# Designing an antibody Fv against 7,8-dihydroneopterin aldolase

Target, 7,8-dihydroneopterin aldolase from Gammaproteobacteria: MLDIVSVKGLKVSTTIGILDWEKEILQPLVIDLDMYHSCQEAAVTGNIYDALDYAAVSESVRTLLQGSAWGLIETVAEDVAKHIMERFNVRGMTICVKKPTAVAEAEYVSVTITRGVVSA

Starting Fv, heavy chain (HC) and light chain (LC), each numbered sequentially: VH: EVKLQESGPSLVKPSQTLSLTCSVTGDSVTSRFWSWIRQFPGNRLEYMGFVSKSGNPYYNPSLKSRISITRDTSKNQYYLDLNSVTTEDTAVYYCANFLMEYWGQGTTVTVSS VL: DIELTQSPATLSVTPGNSVSISCRASQSRNGWYALFFMFWYQQKSHESPRLLIKYGSQLESGIPSRFSGSGSGTDFTLSINSVETEDLAVYFCQQLSGGRFTFGGGTKLEIK

Here is the predicted structure of the unmutated complex.
Amino acid sequence: MLDIVSVKGLKVSTTIGILDWEKEILQPLVIDLDMYHSCQEAAVTGNIYDALDYAAVSESVRTLLQGSAWGLIETVAEDVAKHIMERFNVRGMTICVKKPTAVAEAEYVSVTITRGVVSA
Amino acid sequence: EVKLQESGPSLVKPSQTLSLTCSVTGDSVTSRFWSWIRQFPGNRLEYMGFVSKSGNPYYNPSLKSRISITRDTSKNQYYLDLNSVTTEDTAVYYCANFLMEYWGQGTTVTVSS
Amino acid sequence: DIELTQSPATLSVTPGNSVSISCRASQSRNGWYALFFMFWYQQKSHESPRLLIKYGSQLESGIPSRFSGSGSGTDFTLSINSVETEDLAVYFCQQLSGGRFTFGGGTKLEIK
Repeated sequence: MLDIVSVKGLKVSTTIGILDWEKEILQPLVIDLDMYHSCQEAAVTGNIYDALDYAAVSESVRTLLQGSAWGLIETVAEDVAKHIMERFNVRGMTICVKKPTAVAEAEYVSVTITRGVVSA
Repeated sequence: EVKLQESGPSLVKPSQTLSLTCSVTGDSVTSRFWSWIRQFPGNRLEYMGFVSKSGNPYYNPSLKSRISITRDTSKNQYYLDLNSVTTEDTAVYYCANFLMEYWGQGTTVTVSS
Repeated sequence: DIELTQSPATLSVTPGNSVSISCRASQSRNGWYALFFMFWYQQKSHESPRLLIKYGSQLESGIPSRFSGSGSGTDFTLSINSVETEDLAVYFCQQLSGGRFTFGGGTKLEIK
């Protein structure tokens, strides 16, 4: 059974959308991450290098999203998941990418994907 | 540095077409979205529309049947045409980029017989 | 269409004092992101408008830090701390929704 390290409500402003005018502005995305990880070693040793560095994950995601212009939130979800899994040795995760500005009458439109190993 | 300059007639008769030019320097007309905005007597501002990097226009619905925004990439200019003008179209006309970070100086157009 | 109502229409202030200019949207853009689509402009006599604040609170390059933007829901504010004589101008709020911009009616700041 794997533990979950979560980052919820990560707000990142980037260029996102397929409409012509969307390519000229920043819009917010809200990102929820669930990263499957064993927390036991860090809890026992107290060593920060045995724990998943969720602050570093969060900053890395911000840098990735702000380094490009994006079209679909599906692409954001796939690229962020791949980025986290490769760079932080996360073997499985769930990501939800929310676009609050996509539909005026809705709180947000989102995509949720799960990749990698999510159970022992 | 991006600079914008409006040019065109200062007086247009009712029912005619108002035609204005915005000359862009310091950037290519194809590298940004470009807007037209007007300011009526009494300070009210109205967004008129834009032309995209691809040359596709967007028009304020209140003007849709009368407005055309086009560009000429070889002259590095974009244009406003407003058909069938009335005295209510008397305003200062500005060109700007999409987010209005850069504005032209404005050109006053009076519609009068 | 979203209408923006600015208040007051005219504001008189002694240099060194602080002021706030209100902008109210006719329709709720529920959620925290409503501020993100608000912009503020300064227009001095015989000049073009000048962008002050973008995305609700981000100061445009070259704008003094005495200007700030805030708000949520339908209510947005431009604040000017320690007003200076060069701040004599008309101030406009603006919002972006669905590729369409609308402006508030303006607030004239007068210096006593």

Everything said here about structures and binding was computed, and none of it was measured.

## CDR-H2 and the light chain loops

Round 1 tried HC p.Lys53Gly + LC p.Tyr33His. Lys53, in CDR-H2, had formed a salt bridge with target Glu24, while Tyr33, in CDR-L1, had rested on target Pro100 and Thr101. Predicted binding was essentially unchanged, and the starting design stayed. Gly53 made no lasting contact, but His33 kept both of tyrosine's partners. New contacts from the HC Phe33 backbone to Glu24 and from LC Trp32 to Pro100 may have offset the lost bridge.

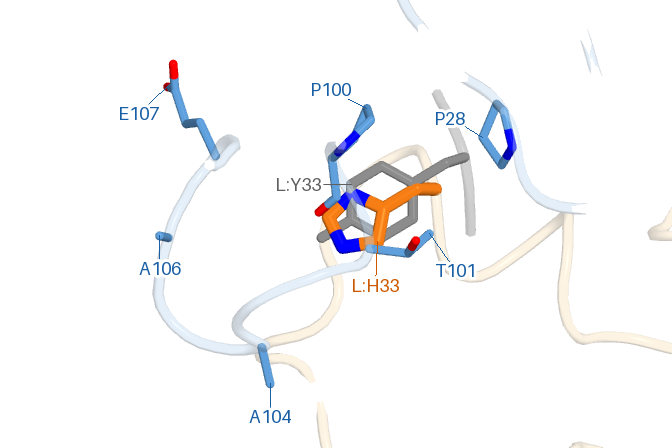
LC p.Tyr33His near target Pro100 and Thr101, with the old side chain gray, the new one orange and target residues blue. Here and below, any dashes link polar atoms that lie close in one sampled model; some don't hold up in repeat predictions, and the text doesn't count them.

Round 2 combined LC p.Phe37Tyr + p.Tyr55Trp. Phe37 had packed against target Gln27 and Thr101. Tyr55, in CDR-L2, had leaned on target Leu26 and hydrogen-bonded to its backbone. The variant scored far below the starting design and could not be placed reliably on the target. Both side chains grew, and tryptophan lacks tyrosine's hydroxyl, so crowding or a lost hydrogen bond were plausible causes.

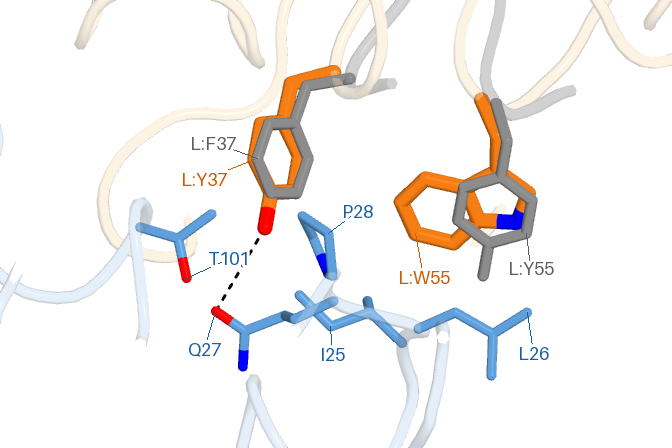
LC p.Phe37Tyr + p.Tyr55Trp beside target residues Ile25 to Pro28 and Thr101.

In round 3, LC p.Tyr33Phe + p.Phe36Arg changed the contact with target Pro100 and Thr101, along with a ring that had covered target Ser13, Leu26, Gln27 and Pro28. Predicted affinity decreased sharply, and no dependable pose emerged. Putting a charge on that uncharged patch seemed likelier to be harmful than removing a hydroxyl, although the two were not separated.

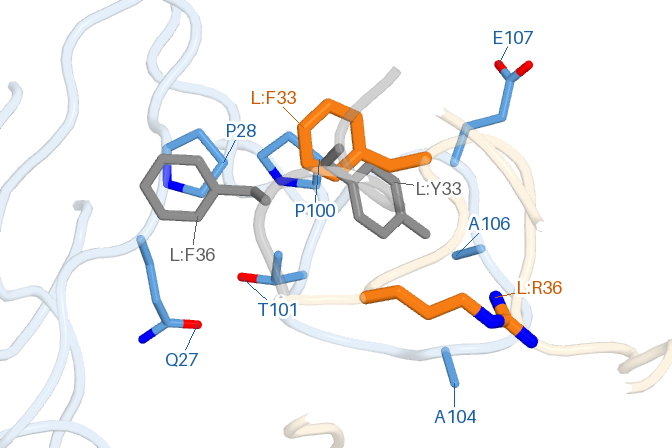
LC p.Tyr33Phe + p.Phe36Arg laid onto the earlier design's pose, near target Gln27, Pro28, Pro100 and Thr101.

Round 4 paired HC p.Ser52His + LC p.Phe36Met. Ser52 had only grazed target Asp20, whereas Phe36 had its broad contact around Leu26 and Pro28. This design was expected to be a weaker binder, and its position on the target was uncertain. Flexible methionine may have been a poor substitute for a flat ring, or histidine may have been too bulky.

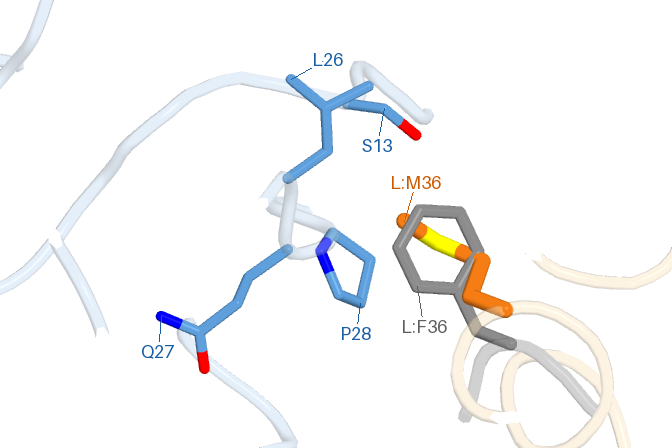
LC p.Phe36Met with target Ser13, Leu26, Gln27 and Pro28.

Round 5 brought LC p.Phe36Ser + p.Tyr55Ile, replacing the two aromatics that had met at target Leu26. Predicted binding was greatly reduced, so the starting design remained the best design so far. The model gave no trustworthy complex. Serine offers little packing surface and isoleucine has no hydroxyl, so the grip on this stretch had probably suffered.

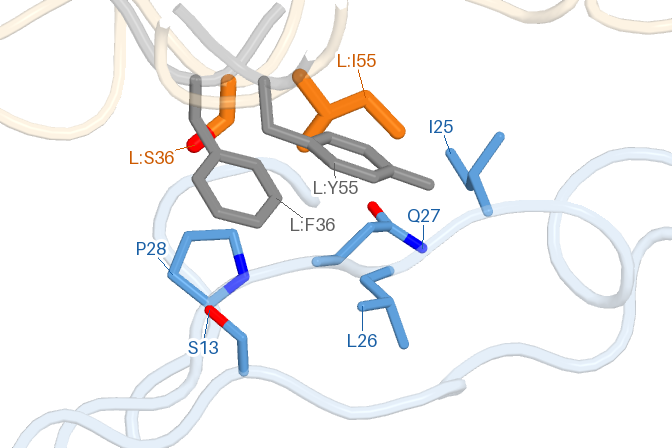
LC p.Phe36Ser + p.Tyr55Ile beside target Ser13 and Ile25 to Pro28.

## CDR-H1 and neighboring contacts

Round 6 tested HC p.Phe33His + LC p.Arg29Gly. Phe33 had lain against Asp20, Trp21 and Glu24 on a target helix, and Arg29 had merely brushed target Ala104. The pair was predicted to boost binding greatly, and it became the best design so far.

HC His33 packed on Asp20 and Glu24, hydrogen-bonded to the Asp20 backbone and used its own backbone to bond with Glu24. Nearby, HC Ser52 and Asn56 gained hydrogen bonds to Asp20, and HC Lys53 packed on Glu24. A polar ring plausibly suited this acidic surface better than phenylalanine. LC Gly29 remained peripheral, but it could have contributed by changing the loop's flexibility.

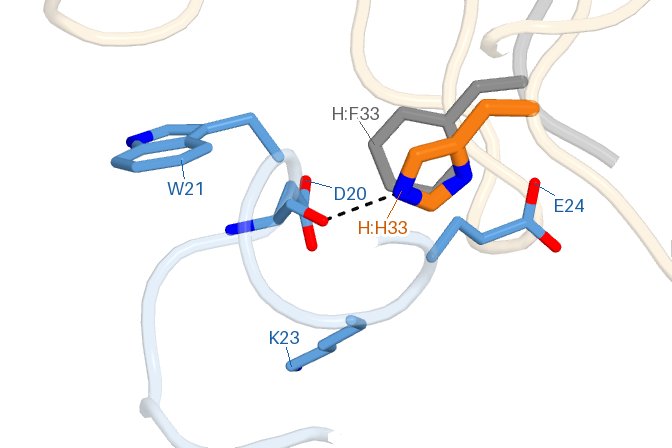
HC p.Phe33His with target Asp20, Trp21, Lys23 and Glu24.

Round 7 introduced HC p.Arg32Lys + LC p.Tyr55Val. Arg32 had been at the fringe of target Glu24, while Tyr55 now packed on target Ile25 and Leu26 and kept its backbone hydrogen bond. The variant scored far below the round 6 design, with no reliable pose. Valine, short and unable to form that bond through its side chain, was the likelier culprit.

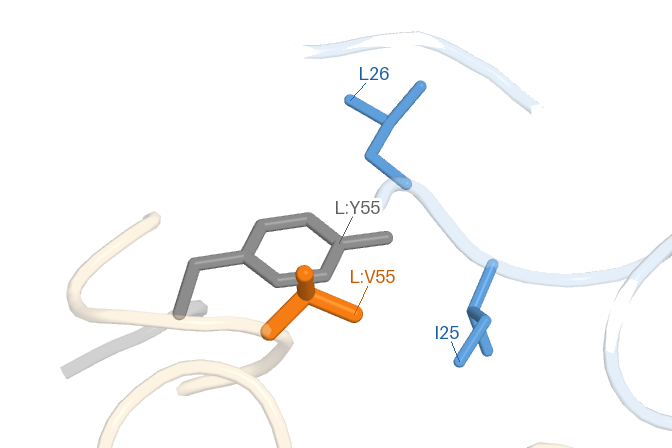
LC p.Tyr55Val next to target Ile25 and Leu26.

## CDR-L3 and the surroundings of target Trp21

In round 8, HC p.Ser31Leu + LC p.Gly98Met enlarged two residues that had scarcely reached target Glu24 and Trp21, respectively. Predicted affinity held about level, and neither mutation was kept. Leu31 stayed marginal, and Met98 only skimmed Trp21, Thr101 and Ala102. Extra hydrophobic bulk apparently added little without close packing.

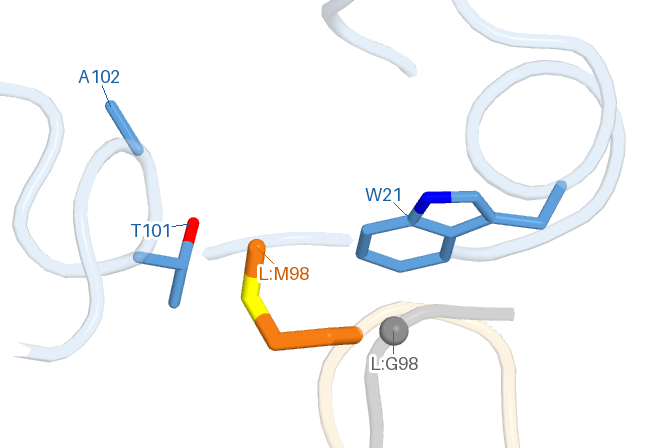
LC p.Gly98Met near target Trp21, Thr101 and Ala102.

Round 9 made HC p.Phe50Met + LC p.Phe39Asp. Phe50 had packed on target Trp21, and Phe39 had lightly touched target Ile25. The result was expected to be a much weaker binder.

Met50 still met Trp21, but Asp39 had no stable target contact. HC His33 and Ser54 gained contacts, while HC Asn56 and Tyr58 lost interactions with target Asp20 and HC Lys53 lost its packing on Glu24. A charge replacing an aromatic at the base of CDR-L1 may have disturbed the Fv itself, something these contacts could not establish.

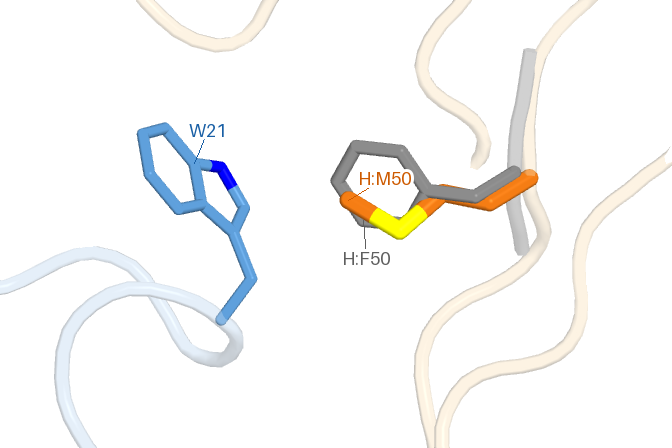
HC p.Phe50Met beside target Trp21, with the old binder laid onto the new pose.

Round 10 tried HC p.Ser54Glu + LC p.Leu96Val. Ser54 had hardly touched target Asp20, and Leu96 had packed on target Trp21 and Ile25. Predicted binding was improved, and both mutations were carried forward.

Glu54 formed a salt bridge with target Lys23, though it also sat close to the like charge of Asp20. Val96 kept only Ile25. Elsewhere, LC Phe37 gained target Pro28 and HC Lys53 lost its packing on Glu24. The new bridge may have outweighed the repulsion and lost packing, but valine could also have helped the light chain settle.

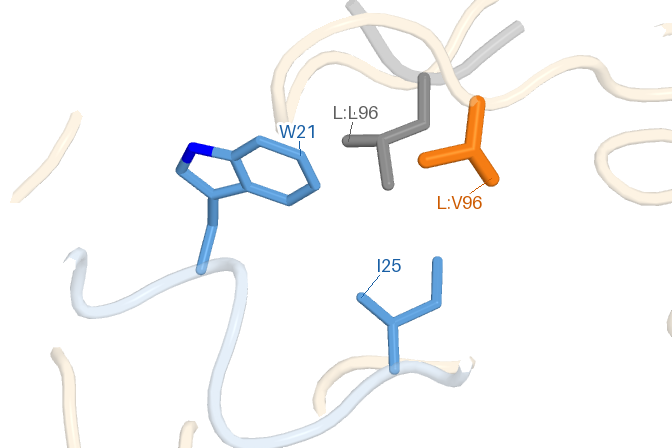
LC p.Leu96Val with target Trp21 and Ile25.

Round 11 added LC p.Tyr33Leu + p.Gly98Arg. By then Tyr33 lay on target Pro28 and Pro100, while Gly98 still made only a glancing contact with Trp21. Predicted affinity increased, making this the best design so far.

Leu33 retained both prolines, suggesting that an aromatic ring was unnecessary there. Arg98 packed on Trp21 and hydrogen-bonded to the backbone of target Thr101 and Ala102. Arginine combines reach with hydrogen-bond donors, which the methionine of round 8 lacked. That offered a likely explanation, though neither mutation was tested alone.

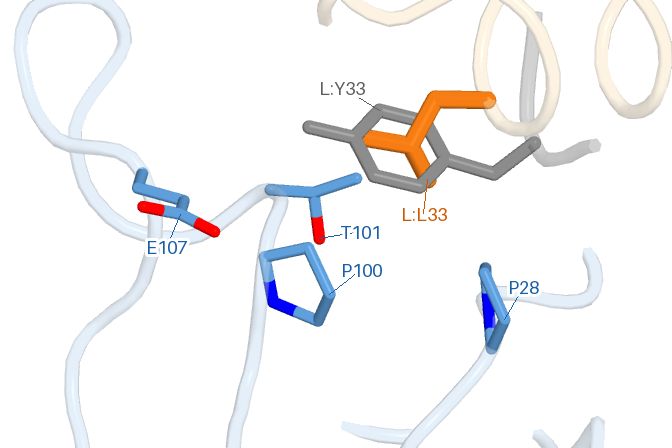
LC p.Tyr33Leu near target Pro28 and Pro100.

## Around target Asp20, Glu24 and Ile25

Round 12 examined HC p.Arg32Lys + p.His33Ser. Arg32 had grazed target Glu24, and His33 had packed and hydrogen-bonded at Asp20 and Glu24. Predicted binding was about the same, so the round 11 design stood.

Lys32 remained marginal. Ser33 gave up Asp20 but kept the backbone bond to Glu24 and added another hydrogen bond to it, while HC Lys53 lost its salt bridge. Polarity thus seemed more important than a ring at HC position 33. The tolerance of Lys32 also pointed toward LC Val55 as the problem in round 7.

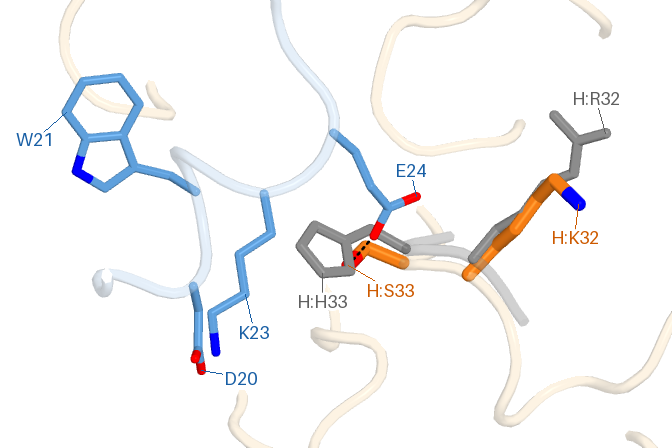
HC p.Arg32Lys + p.His33Ser with target Asp20, Trp21, Lys23 and Glu24.

Round 13 joined HC p.Ser52Lys + LC p.Tyr55Val. Ser52 had packed and hydrogen-bonded at target Asp20, as Tyr55 had at the Ile25 and Leu26 stretch. These mutations were predicted to diminish binding severely, and the pose became unreliable. Losing the tyrosine could have been enough, although lysine may also have been too long for serine's place despite its complementary charge.

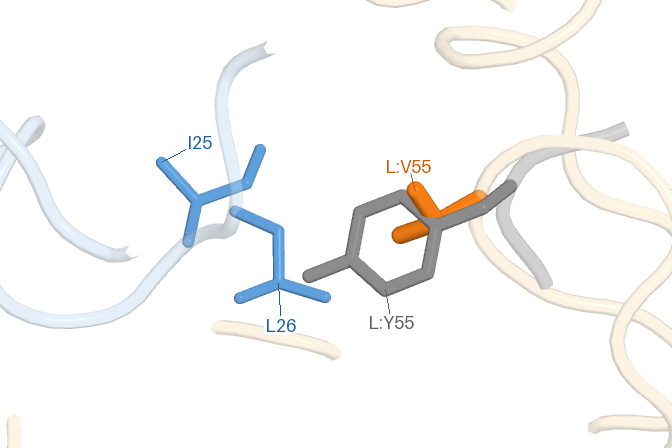
LC p.Tyr55Val laid onto the earlier design's pose, beside target Ile25 and Leu26.

Round 14 tested HC p.Ser52Asn + LC p.Val96Asn, replacing the serine bonded to target Asp20 and the valine resting on target Ile25. It scored far below the best design so far.

Both asparagines kept their predecessors' contacts. However, HC Phe50 shifted from Trp21 to Asp20, HC Glu54 lost its bridge to Lys23 and HC Asn56 lost its bond to Asp20, although HC Lys53 regained packing on Glu24. The larger Asn52 may have displaced CDR-H2, and a polar amide was probably a poor partner for Ile25.

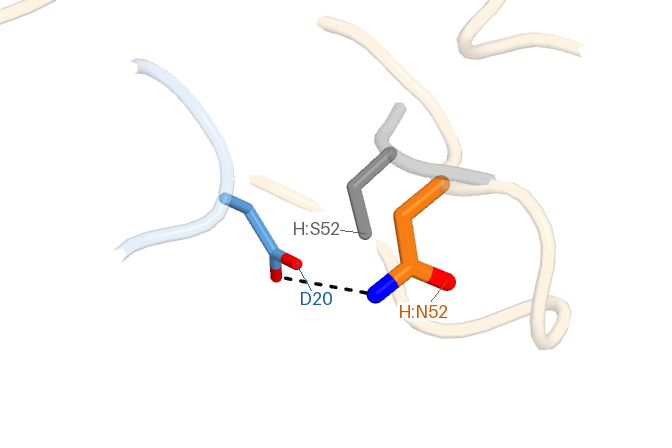
HC p.Ser52Asn next to target Asp20.

## The complete interface

The round 11 design was the best overall. It carried HC p.Phe33His + p.Ser54Glu and LC p.Arg29Gly + p.Tyr33Leu + p.Leu96Val + p.Gly98Arg. It had a confidently modeled interface and was expected to be a much stronger binder than the starting Fv.

Its sequence: VH: EVKLQESGPSLVKPSQTLSLTCSVTGDSVTSRHWSWIRQFPGNRLEYMGFVSKEGNPYYNPSLKSRISITRDTSKNQYYLDLNSVTTEDTAVYYCANFLMEYWGQGTTVTVSS VL: DIELTQSPATLSVTPGNSVSISCRASQSGNGWLALFFMFWYQQKSHESPRLLIKYGSQLESGIPSRFSGSGSGTDFTLSINSVETEDLAVYFCQQVSRGRFTFGGGTKLEIK

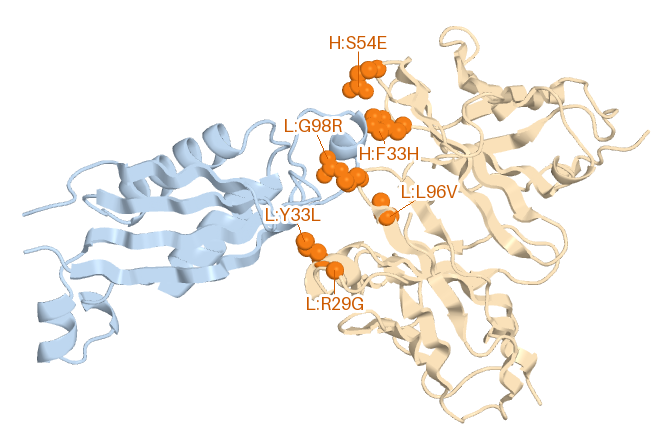
The whole final complex, with the target pale blue, the binder pale orange and side chains that differ from the start as orange spheres.

On the target's charged helix, the predictions favored polar partners: histidine or serine at HC 33, a small Ser52 with Asn56 and Tyr58 around Asp20, and HC Glu54 facing Lys23. The HC Lys53 bridge to Glu24 appeared dispensable when other hydrogen bonds formed.

Around target Trp21 and Ile25, they favored nonpolar packing from HC Phe50, Phe98 and Leu99 and LC Val96, with LC Arg98 reaching across to the Thr101 and Ala102 backbone. From Ile25 to Pro28, they favored the aromatics LC Phe36, Phe37 and Tyr55, with LC Trp32 and the more tolerant LC position 33 covering Pro28 and Pro100.

The changes to avoid were replacing LC Phe36 or Tyr55 and enlarging HC Ser52, since every variant that did so had reduced predicted binding. Single variants also cautioned against aspartate at LC 39 and asparagine at LC 96. Because all mutations came in pairs, the repeated patterns were firmer guides than any one substitution.